# Side-chain recognition between a minibinder and a fungal HMG box

The surface covered by the binder ran across the helices of a fungal HMG box domain-containing protein and onto the neighbouring loops. It combined aromatic side chains and helical glycines with many lysines and arginines. The binder was a helical miniprotein of 92 residues.

Target sequence: MPKDETKRPRDRKKKDPNAPKRAMSAYMFFANEQRETVREENPGIAFGQVGKVLGEKWRALTTEEKAPYEKMAQDDKKRYEADKAKYNGTV

Starting binder sequence: SPEARRLFKKLDKDPEMQEYYPELVDAIAQRDYEAYREIAREARERAGDPELLRLMQRVLGRLRARVRRAERLGGFDAAAAYRQAFSPYDAQ

The predicted pose of the binder on its target:
């Protein structure tokens, strides 16, 4: 074993199937929920136009309308932190 | 920009990269650059079109620079980042 732990050949983070999934933001919960609806209402709509519509819809939401998505994001952040602690072995 | 228009034409034909692009945009909008690097690495490993990948990196790199400048100046607005990321259809 000429050199085992002195230098690792990886310069990039490898995908680790046991690593916890990152927390999603409130916008991402909204966009994922609404993307299919936007495509169904606009058959053949281009990818970029779907993204534009979703961003505009998000900006137009009131604070109250955003609240369910903010709660989803807060809950997912708690899930992510718990998973990360378990993955790292932190007590 | 012509690169952004080319990117979106390629994204129209690539369902897998259509999933990554919004996640990368969101990571930038959240200023979570650790998340950005991880998602970008995964996208690079799964991309089947090198030109799409290069275009995506350039377009997102400019978005990142814009967001970082706005953050330094105290005027950052995540909604603007989402609009900017998909604005090539309004370029003209």
């Amino acid at each position: 074993m000429p050199k085992d732990e002195t230098k690792r050949p990886r310069d990039r983070k490898k995908k680790d199937p046991n690593a916890p999934k990152r927390a999603m933001s409130a916008y991402m919960f909204f966009a994922n929920e609404q993307r299919e609806t936007v495509r169904e209402e606009n058959p053949g709509i281009a990818f970029g136009q779907v993204g534009k519509v979703l961003g505009e819809k998000w900006r137009a939401l009131t604070t109250e309308e955003k609240a369910p998505y903010e709660k989803m994001a807060q809950d997912d952040k708690k899930r992510y932190e718990a998973d990360k602690a378990k993955y790292n072995g932190t007590v | 920009s012509p690169e952004a228009r080319r990117l979106f034409k390629k994204l129209d034909k690539d369902p897998e990269m259509q999933e990554y692009y919004p996640e990368l945009v969101d990571a930038i909008a959240q200023r979570d650059y650790e998340a950005y690097r991880e998602i970008a690495r995964e996208a690079r490993e799964r991309a089947g079109d090198p030109e799409l990948l290069r275009l995506m990196q350039r377009v997102l790199g400019r978005l990142r620079a814009r967001v970082r400048r706005a953050e330094r100046l105290g005027g950052f607005d995540a909604a603007a980042a989402y609009r900017q990321a998909f604005s090539p259809y309004d370029a003209q």

Nothing was measured in a laboratory: every structure was predicted, and every effect was judged from the computed interface. Each mutant was compared with the parent sequence, meaning the best design up to that point.

## 1. E34D and R83K

Binder Glu34, in helix 3, had no stable partner, while Arg83, in helix 5, lay against the like-charged target Arg59. The mutant ranked about level with the parent sequence, which was retained. Asp34 remained unengaged, and binder Glu38 lost its salt bridge to target Arg22. Lys83 still placed a positive charge near target Arg59, so any repulsion there probably persisted.

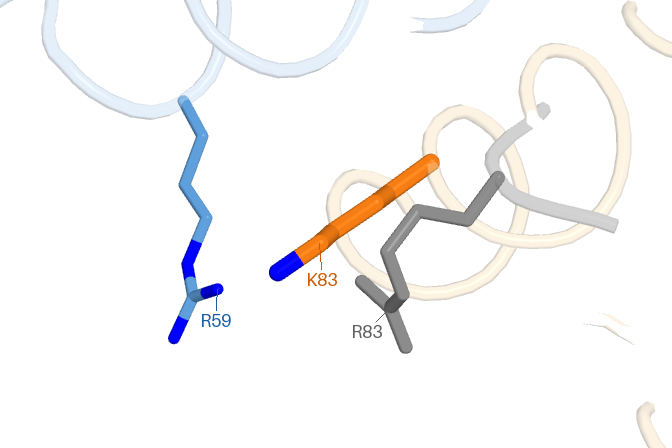
R83K is shown beside target Arg59, with the old side chain gray, the new one orange and target residues blue. In every panel, a dashed line is a polar contact in that particular model; only those that persist from model to model count as bonds in the text.

## 2. D12V and E38H

Binder Asp12, in helix 1, hydrogen-bonded to the backbone of target Phe47, and Glu38, in helix 3, formed a salt bridge with target Arg22. The mutant was predicted to bind far worse and was discarded. It could not be placed reliably on the target. A valine side chain cannot hydrogen-bond and histidine lacks glutamate's negative charge, but the cost of each substitution was not separated.

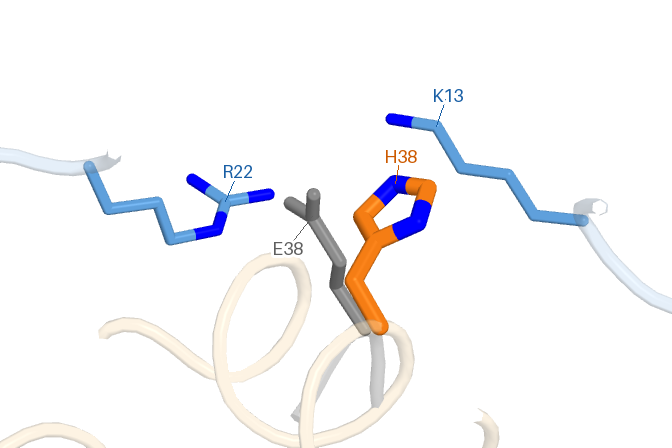
E38H is overlaid on the earlier design's pose, with target Lys13 and Arg22.

## 3. K13R and A35K

Binder Lys13, in helix 1, made no lasting contact, and Ala35, in helix 3, only grazed target Arg22. The modelled interaction became stronger, and this mutant became the parent sequence.

The binder shifted, and Lys35 hydrogen-bonded to the backbone of target Ala23, although binder Glu38 lost its salt bridge to target Arg22. Binder Arg13 found no partner. Lysine's ability to reach a backbone carbonyl offered a plausible explanation, but neither substitution was tested alone.

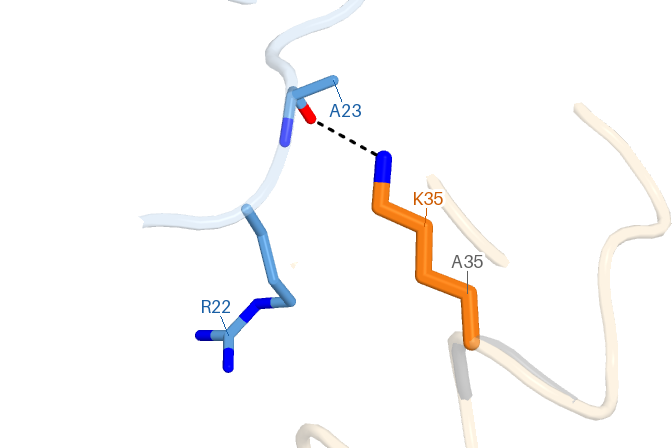
A35K is shown with target Arg22 and Ala23, with the old binder laid onto the new pose.

## 4. Q30R and S87E

In the new parent sequence, neither Gln30 in helix 2 nor the loop residue Ser87 consistently touched the target. The calculation strongly disfavored the mutant, and it was dropped. Arg30 brushed target Ser25, Glu87 stayed free, and binder Arg83 lost its packing against target Glu56. An added positive charge may have suited this basic target poorly, though the contacts did little to explain so large an effect.

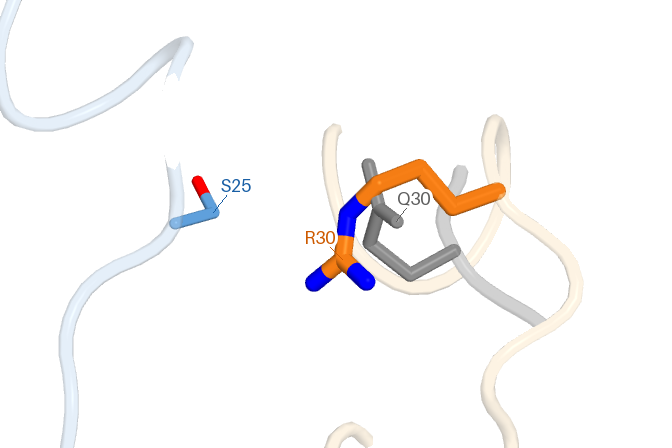
Q30R is shown beside target Ser25.

## 5. E19M and Y36E

Binder Glu19, in helix 2, and Tyr36, in helix 3, both lacked a regular partner on the target. The mutant ranked far lower and was not kept. No dependable binding arrangement emerged. Direct contacts could not account for this, although replacing an aromatic ring with a charge might have disturbed the binder's own packing.

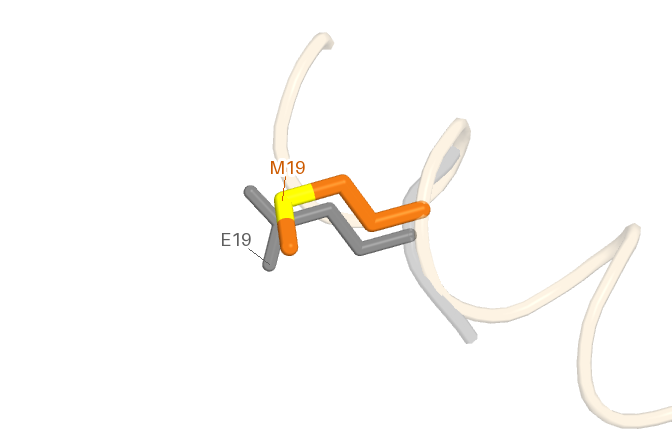
E19M is shown with no target residue near enough to be drawn.

## 6. E23K and E45V

Binder Glu23, in helix 2, formed a salt bridge with target Arg22, and Glu45, in helix 3, rested against target Lys13. By the model, the mutant was much less likely to bind, so the parent sequence stood. The binder docked differently, with neither new residue engaged. Reversing the charge opposite an arginine probably turned attraction into repulsion, though E45V may also have contributed.

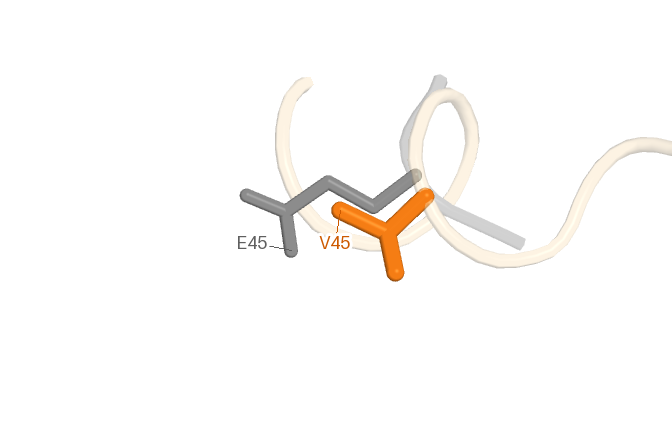
E45V is shown with the old binder laid onto the new pose and no target residue close enough to draw.

## 7. Q18Y and Y20F

Within binder helix 2, Gln18 packed against target Phe47, and Tyr20 lightly touched target Arg22. Predicted binding was far worse, and both substitutions were rejected. The model found no convincing placement. The bulkier Tyr18 may have crowded the site around target Phe47, but loss of the hydroxyl at binder position 20 could not be excluded as a cause.

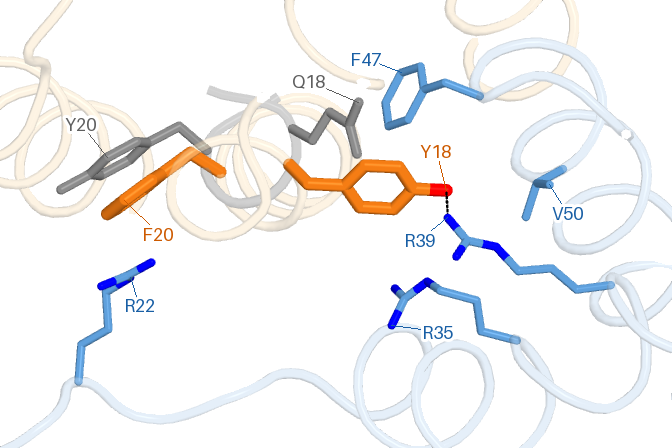
Q18Y and Y20F are shown with target Arg22, Arg35, Arg39, Phe47 and Val50.

## 8. D26V and F86T

Binder Asp26, in helix 2, hydrogen-bonded to target Ser25 and touched Met28. Binder Phe86, in helix 5, lay across target Phe47, Gly48, Gly51 and Lys52. The modelled interaction weakened, and the mutant was set aside.

In a different binding arrangement, Val26 contacted target Met24 and Met28, while Thr86 merely skimmed target Arg35, Phe47, Gly48 and Gly51. Glycines leave a flat patch on a helix, which threonine probably covered less well than a ring. The lost hydrogen bond may have added to the cost.

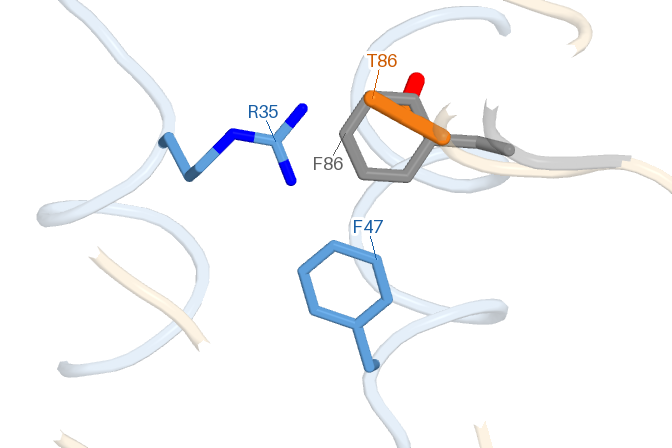
F86T is shown with target Arg35 and Phe47, with the old binder laid onto the new pose.

## 9. K35W and A47W

Binder Lys35 hydrogen-bonded to the backbone of target Ala23, whereas the binder's loop residue Ala47 had no steady contact. The mutant ranked far below the parent sequence and was discarded.

Trp35 lay against target Arg22 and Tyr80, and Trp47 against target Arg12. Binder Glu23 gained contact with target Met28, while binder Arg83 lost contact with target Glu56. The new packing apparently failed to compensate for what was lost, perhaps including the backbone hydrogen bond.

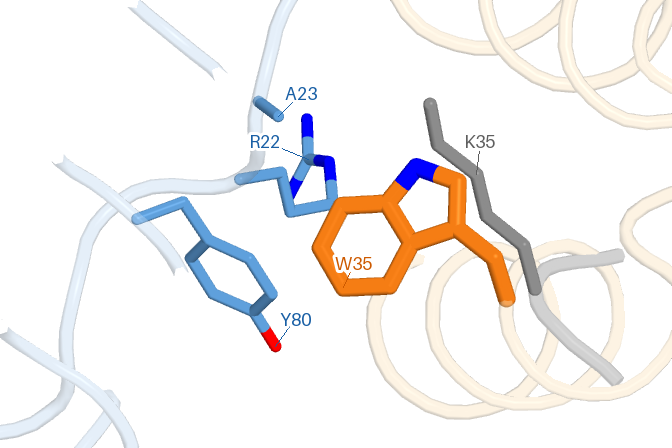
K35W is shown with target Arg22, Ala23 and Tyr80.

## 10. L11D and I39V

Binder Leu11, in helix 1, contacted target Phe47, and Ile39, in helix 3, leaned on target Arg22. The modelled interaction became much weaker, and the parent sequence was kept. The binder sat differently, with Asp11 disengaged and Val39 just reaching target Met28. A carboxylate was probably a poor replacement for leucine beside an aromatic ring, although the shortening at position 39 may also have mattered.

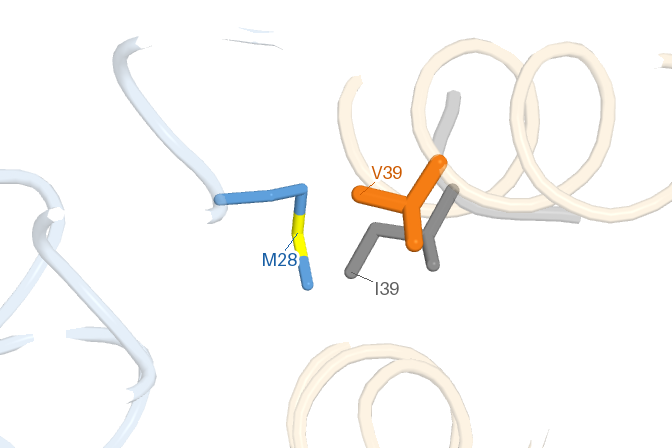
I39V is shown with target Met28, with the old binder laid onto the new pose.

## 11. Q18W and E23D

Binder Gln18 bordered target Phe47, and binder Glu23 paired with target Arg22. This mutant was heavily disfavored by the calculation and went no further. Its position on the target was too uncertain to assign contacts. As in mutant 7, a large ring at position 18 may have fitted badly, and the shorter Asp23 may have struggled to reach the arginine.

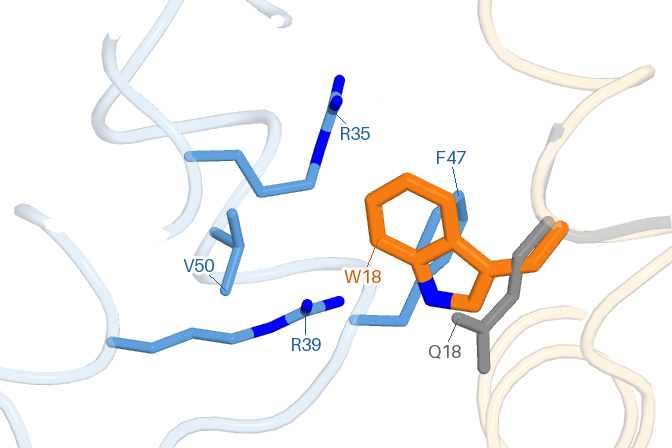
Q18W is overlaid on the earlier design's pose, with target Arg35, Arg39, Phe47 and Val50.

## 12. I39E and R83Q

Binder Ile39 packed against target Arg22, while binder Arg83 touched target Glu56 and lay close to target Arg59. The model made binding far less likely, and neither substitution was kept. No reliable complex was obtained. Although glutamate can pair with arginine, position 39 may have needed nonpolar bulk; the share due to R83Q remained unknown.

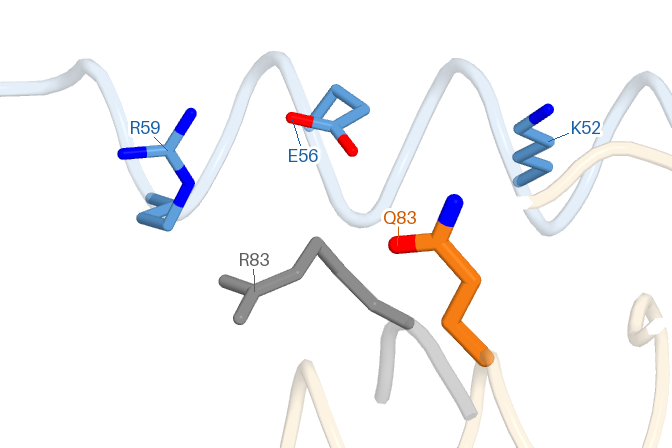
R83Q is overlaid on the earlier design's pose, with target Lys52, Glu56 and Arg59.

## 13. A79D and R83V

In binder helix 5, Ala79 touched target Arg59, and Arg83 rested on target Glu56 near that same arginine. The mutant was predicted to bind better and became the parent sequence.

Asp79 kept the contact with target Arg59 and added a hydrogen bond to target Trp58 and a salt bridge to target Lys66. Val83 settled against target Lys52, Gly55 and Glu56. The pair probably matched this basic helix better by supplying an acid and replacing a repelling charge with compact packing. Their separate contributions were not resolved.

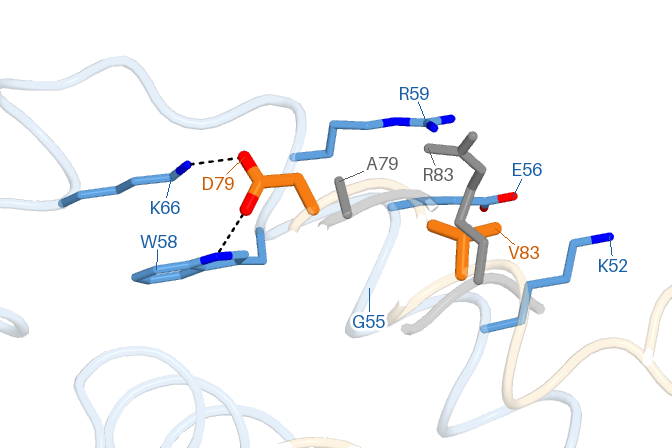
R83V and A79D are shown with target Lys52, Gly55, Glu56, Trp58, Arg59 and Lys66.

## 14. V59F and E71A

Binder Val59 and Glu71, both in helix 4, made no persistent contact with the target. The mutant ranked much lower and was rejected.

Neither new residue engaged the target, yet the binder shifted. Its Glu23, Glu42 and Glu45 lost their interactions with target Arg22, Lys15 and Lys13, respectively, while its Glu38 regained a salt bridge to target Arg22. The effect was presumably indirect, perhaps arising from altered packing between the binder's helices.

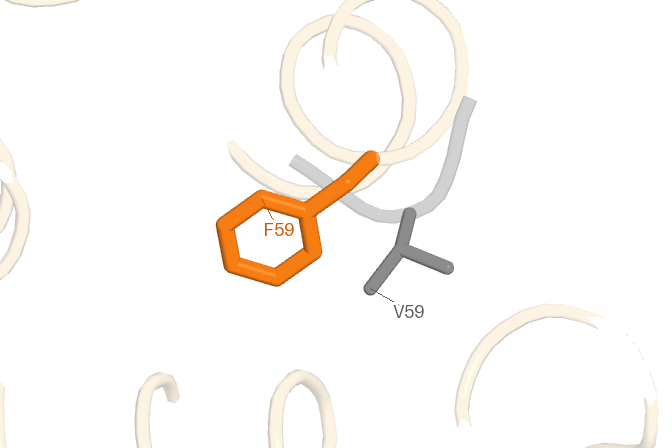
V59F is shown with the old binder laid onto the new pose and no target residue within drawing distance.

## 15. F8L and E45T

Binder Phe8, in helix 1, covered target Phe47 and Gly48, and binder Glu45 touched target Lys13. Predicted binding was essentially unchanged, and the parent sequence stayed in place.

Leu8 retained only the contact with target Gly48, and Thr45 had no partner. Binder Glu42 lost its salt bridge to target Lys15, while binder Asp79 gained packing against target Trp58. The lost contacts appeared to be dispensable, or else were offset by that gain.

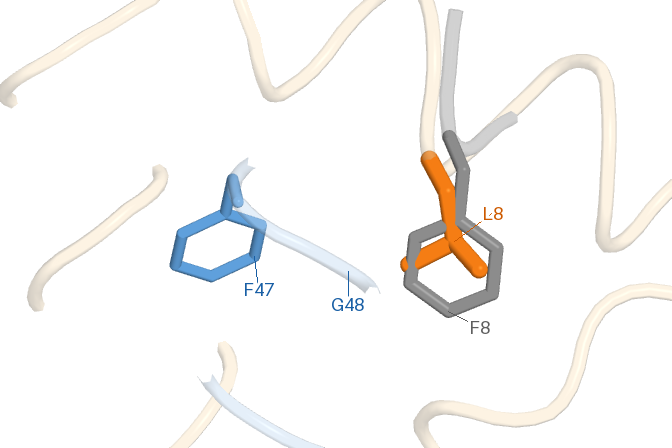
F8L is shown with target Phe47 and Gly48.

## 16. D26W and V83S

Binder Asp26 engaged target Ser25 and Met28, and binder Val83 lay on target Lys52, Gly55 and Glu56. The modelled interaction weakened sharply, and the mutant was dropped.

Trp26 met target Tyr27 and Trp58, and Ser83 hydrogen-bonded to target Arg59. Binder Tyr82 left target Trp58, gaining a hydrogen bond to target Tyr27 and contact with Gly55, while binder Glu23 reached target Met28. Binder Asp79 lost its polar links to target Trp58 and Lys66. The bulky tryptophan may have displaced helix 5 from its partners, with the loss of valine's packing a further possible cost.

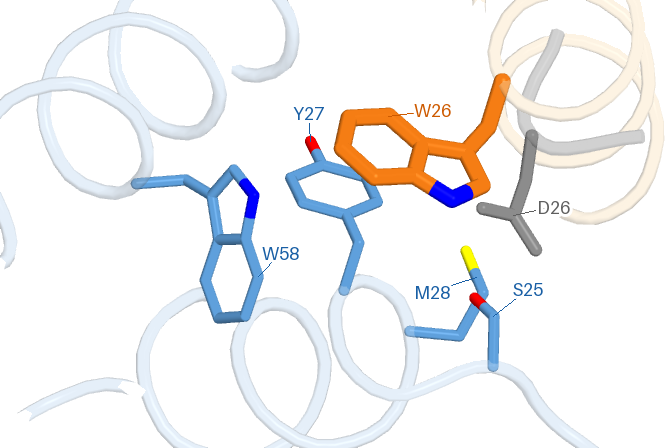
D26W is shown with target Ser25, Tyr27, Met28 and Trp58.

## 17. F8H and F86V

Binder Phe8 and Phe86 both contacted target Phe47 and Gly48, with Phe86 extending over target Gly51 and Lys52. The calculation strongly disfavored the mutant, leaving the parent sequence unchanged.

His8 touched only target Gly48, and Val86 only target Gly51 and Lys52, so neither reached target Phe47. Binder Glu42 and Glu45 lost their links to target Lys15 and Lys13, and binder Asp79 gained packing on target Trp58. Mutant 15 had tolerated similar changes with Phe86 intact, which pointed to that ring as important, although histidine at position 8 could also have been harmful.

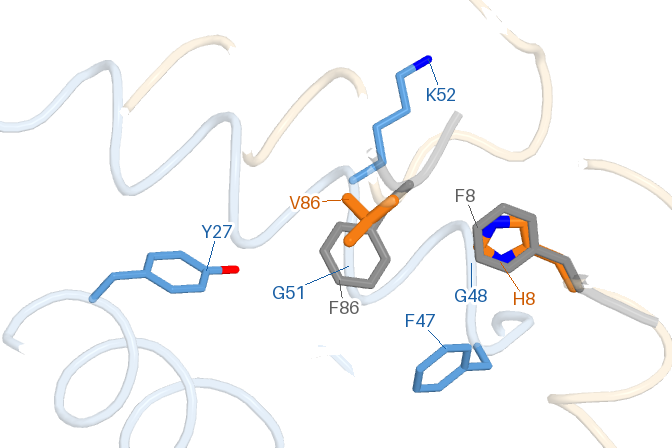
F86V and F8H are shown with target Tyr27, Phe47, Gly48, Gly51 and Lys52.

## The resulting design

The best design was mutant 13, which carried K13R, A35K, A79D and R83V. It ranked far above the starting binder, and its interface was predicted with confidence.

Final binder sequence: SPEARRLFKKLDRDPEMQEYYPELVDAIAQRDYEKYREIAREARERAGDPELLRLMQRVLGRLRARVRRAERLGGFDADAAYVQAFSPYDAQ

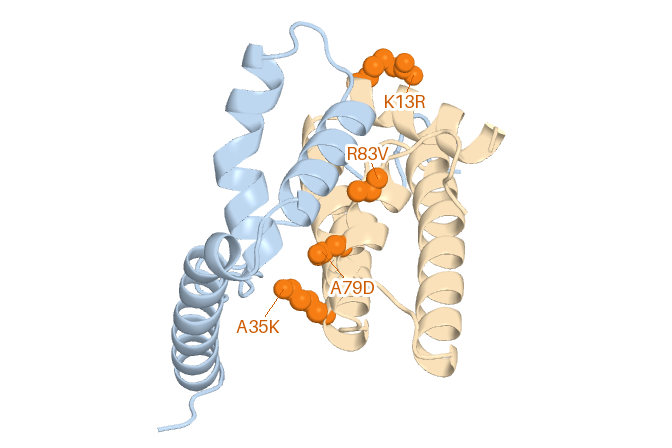
The whole final complex is shown with the target pale blue, the binder pale orange and the side chains that differ from the start as orange spheres.

## What the predictions favored on this target

Because substitutions came in pairs, preferences at single positions remained inferences. The predictions favored a largely nonpolar enclosure for target Phe47, built from binder Phe8, Leu11, Gln18, Tyr21, Pro22 and Phe86, with Asp12 bonding to the target backbone. An aromatic ring at binder position 86 appeared to suit the adjacent glycine patch, whereas position 8 tolerated leucine.

Around target Arg22 to Met28, the favored binder offered an acid at position 23, a small hydrogen-bond acceptor at 26, a long donor at 35 and nonpolar bulk at 39. Contacts with target Lys13 and Lys15 seemed less important. Along target Lys52 to Lys66, the calculation favored an acid at binder position 79 together with a compact nonpolar residue at 83, with binder Tyr82 resting against target Tyr27 and Trp58.

The changes to avoid, by the model, were large rings at binder positions 18, 26 and 35, small side chains at 86, acids at 11 and 39, and a positive charge at 23. Mutants involving binder Tyr36 or Val59 also ranked far lower, suggesting that residues away from the interface were needed to hold the contacting helices in place.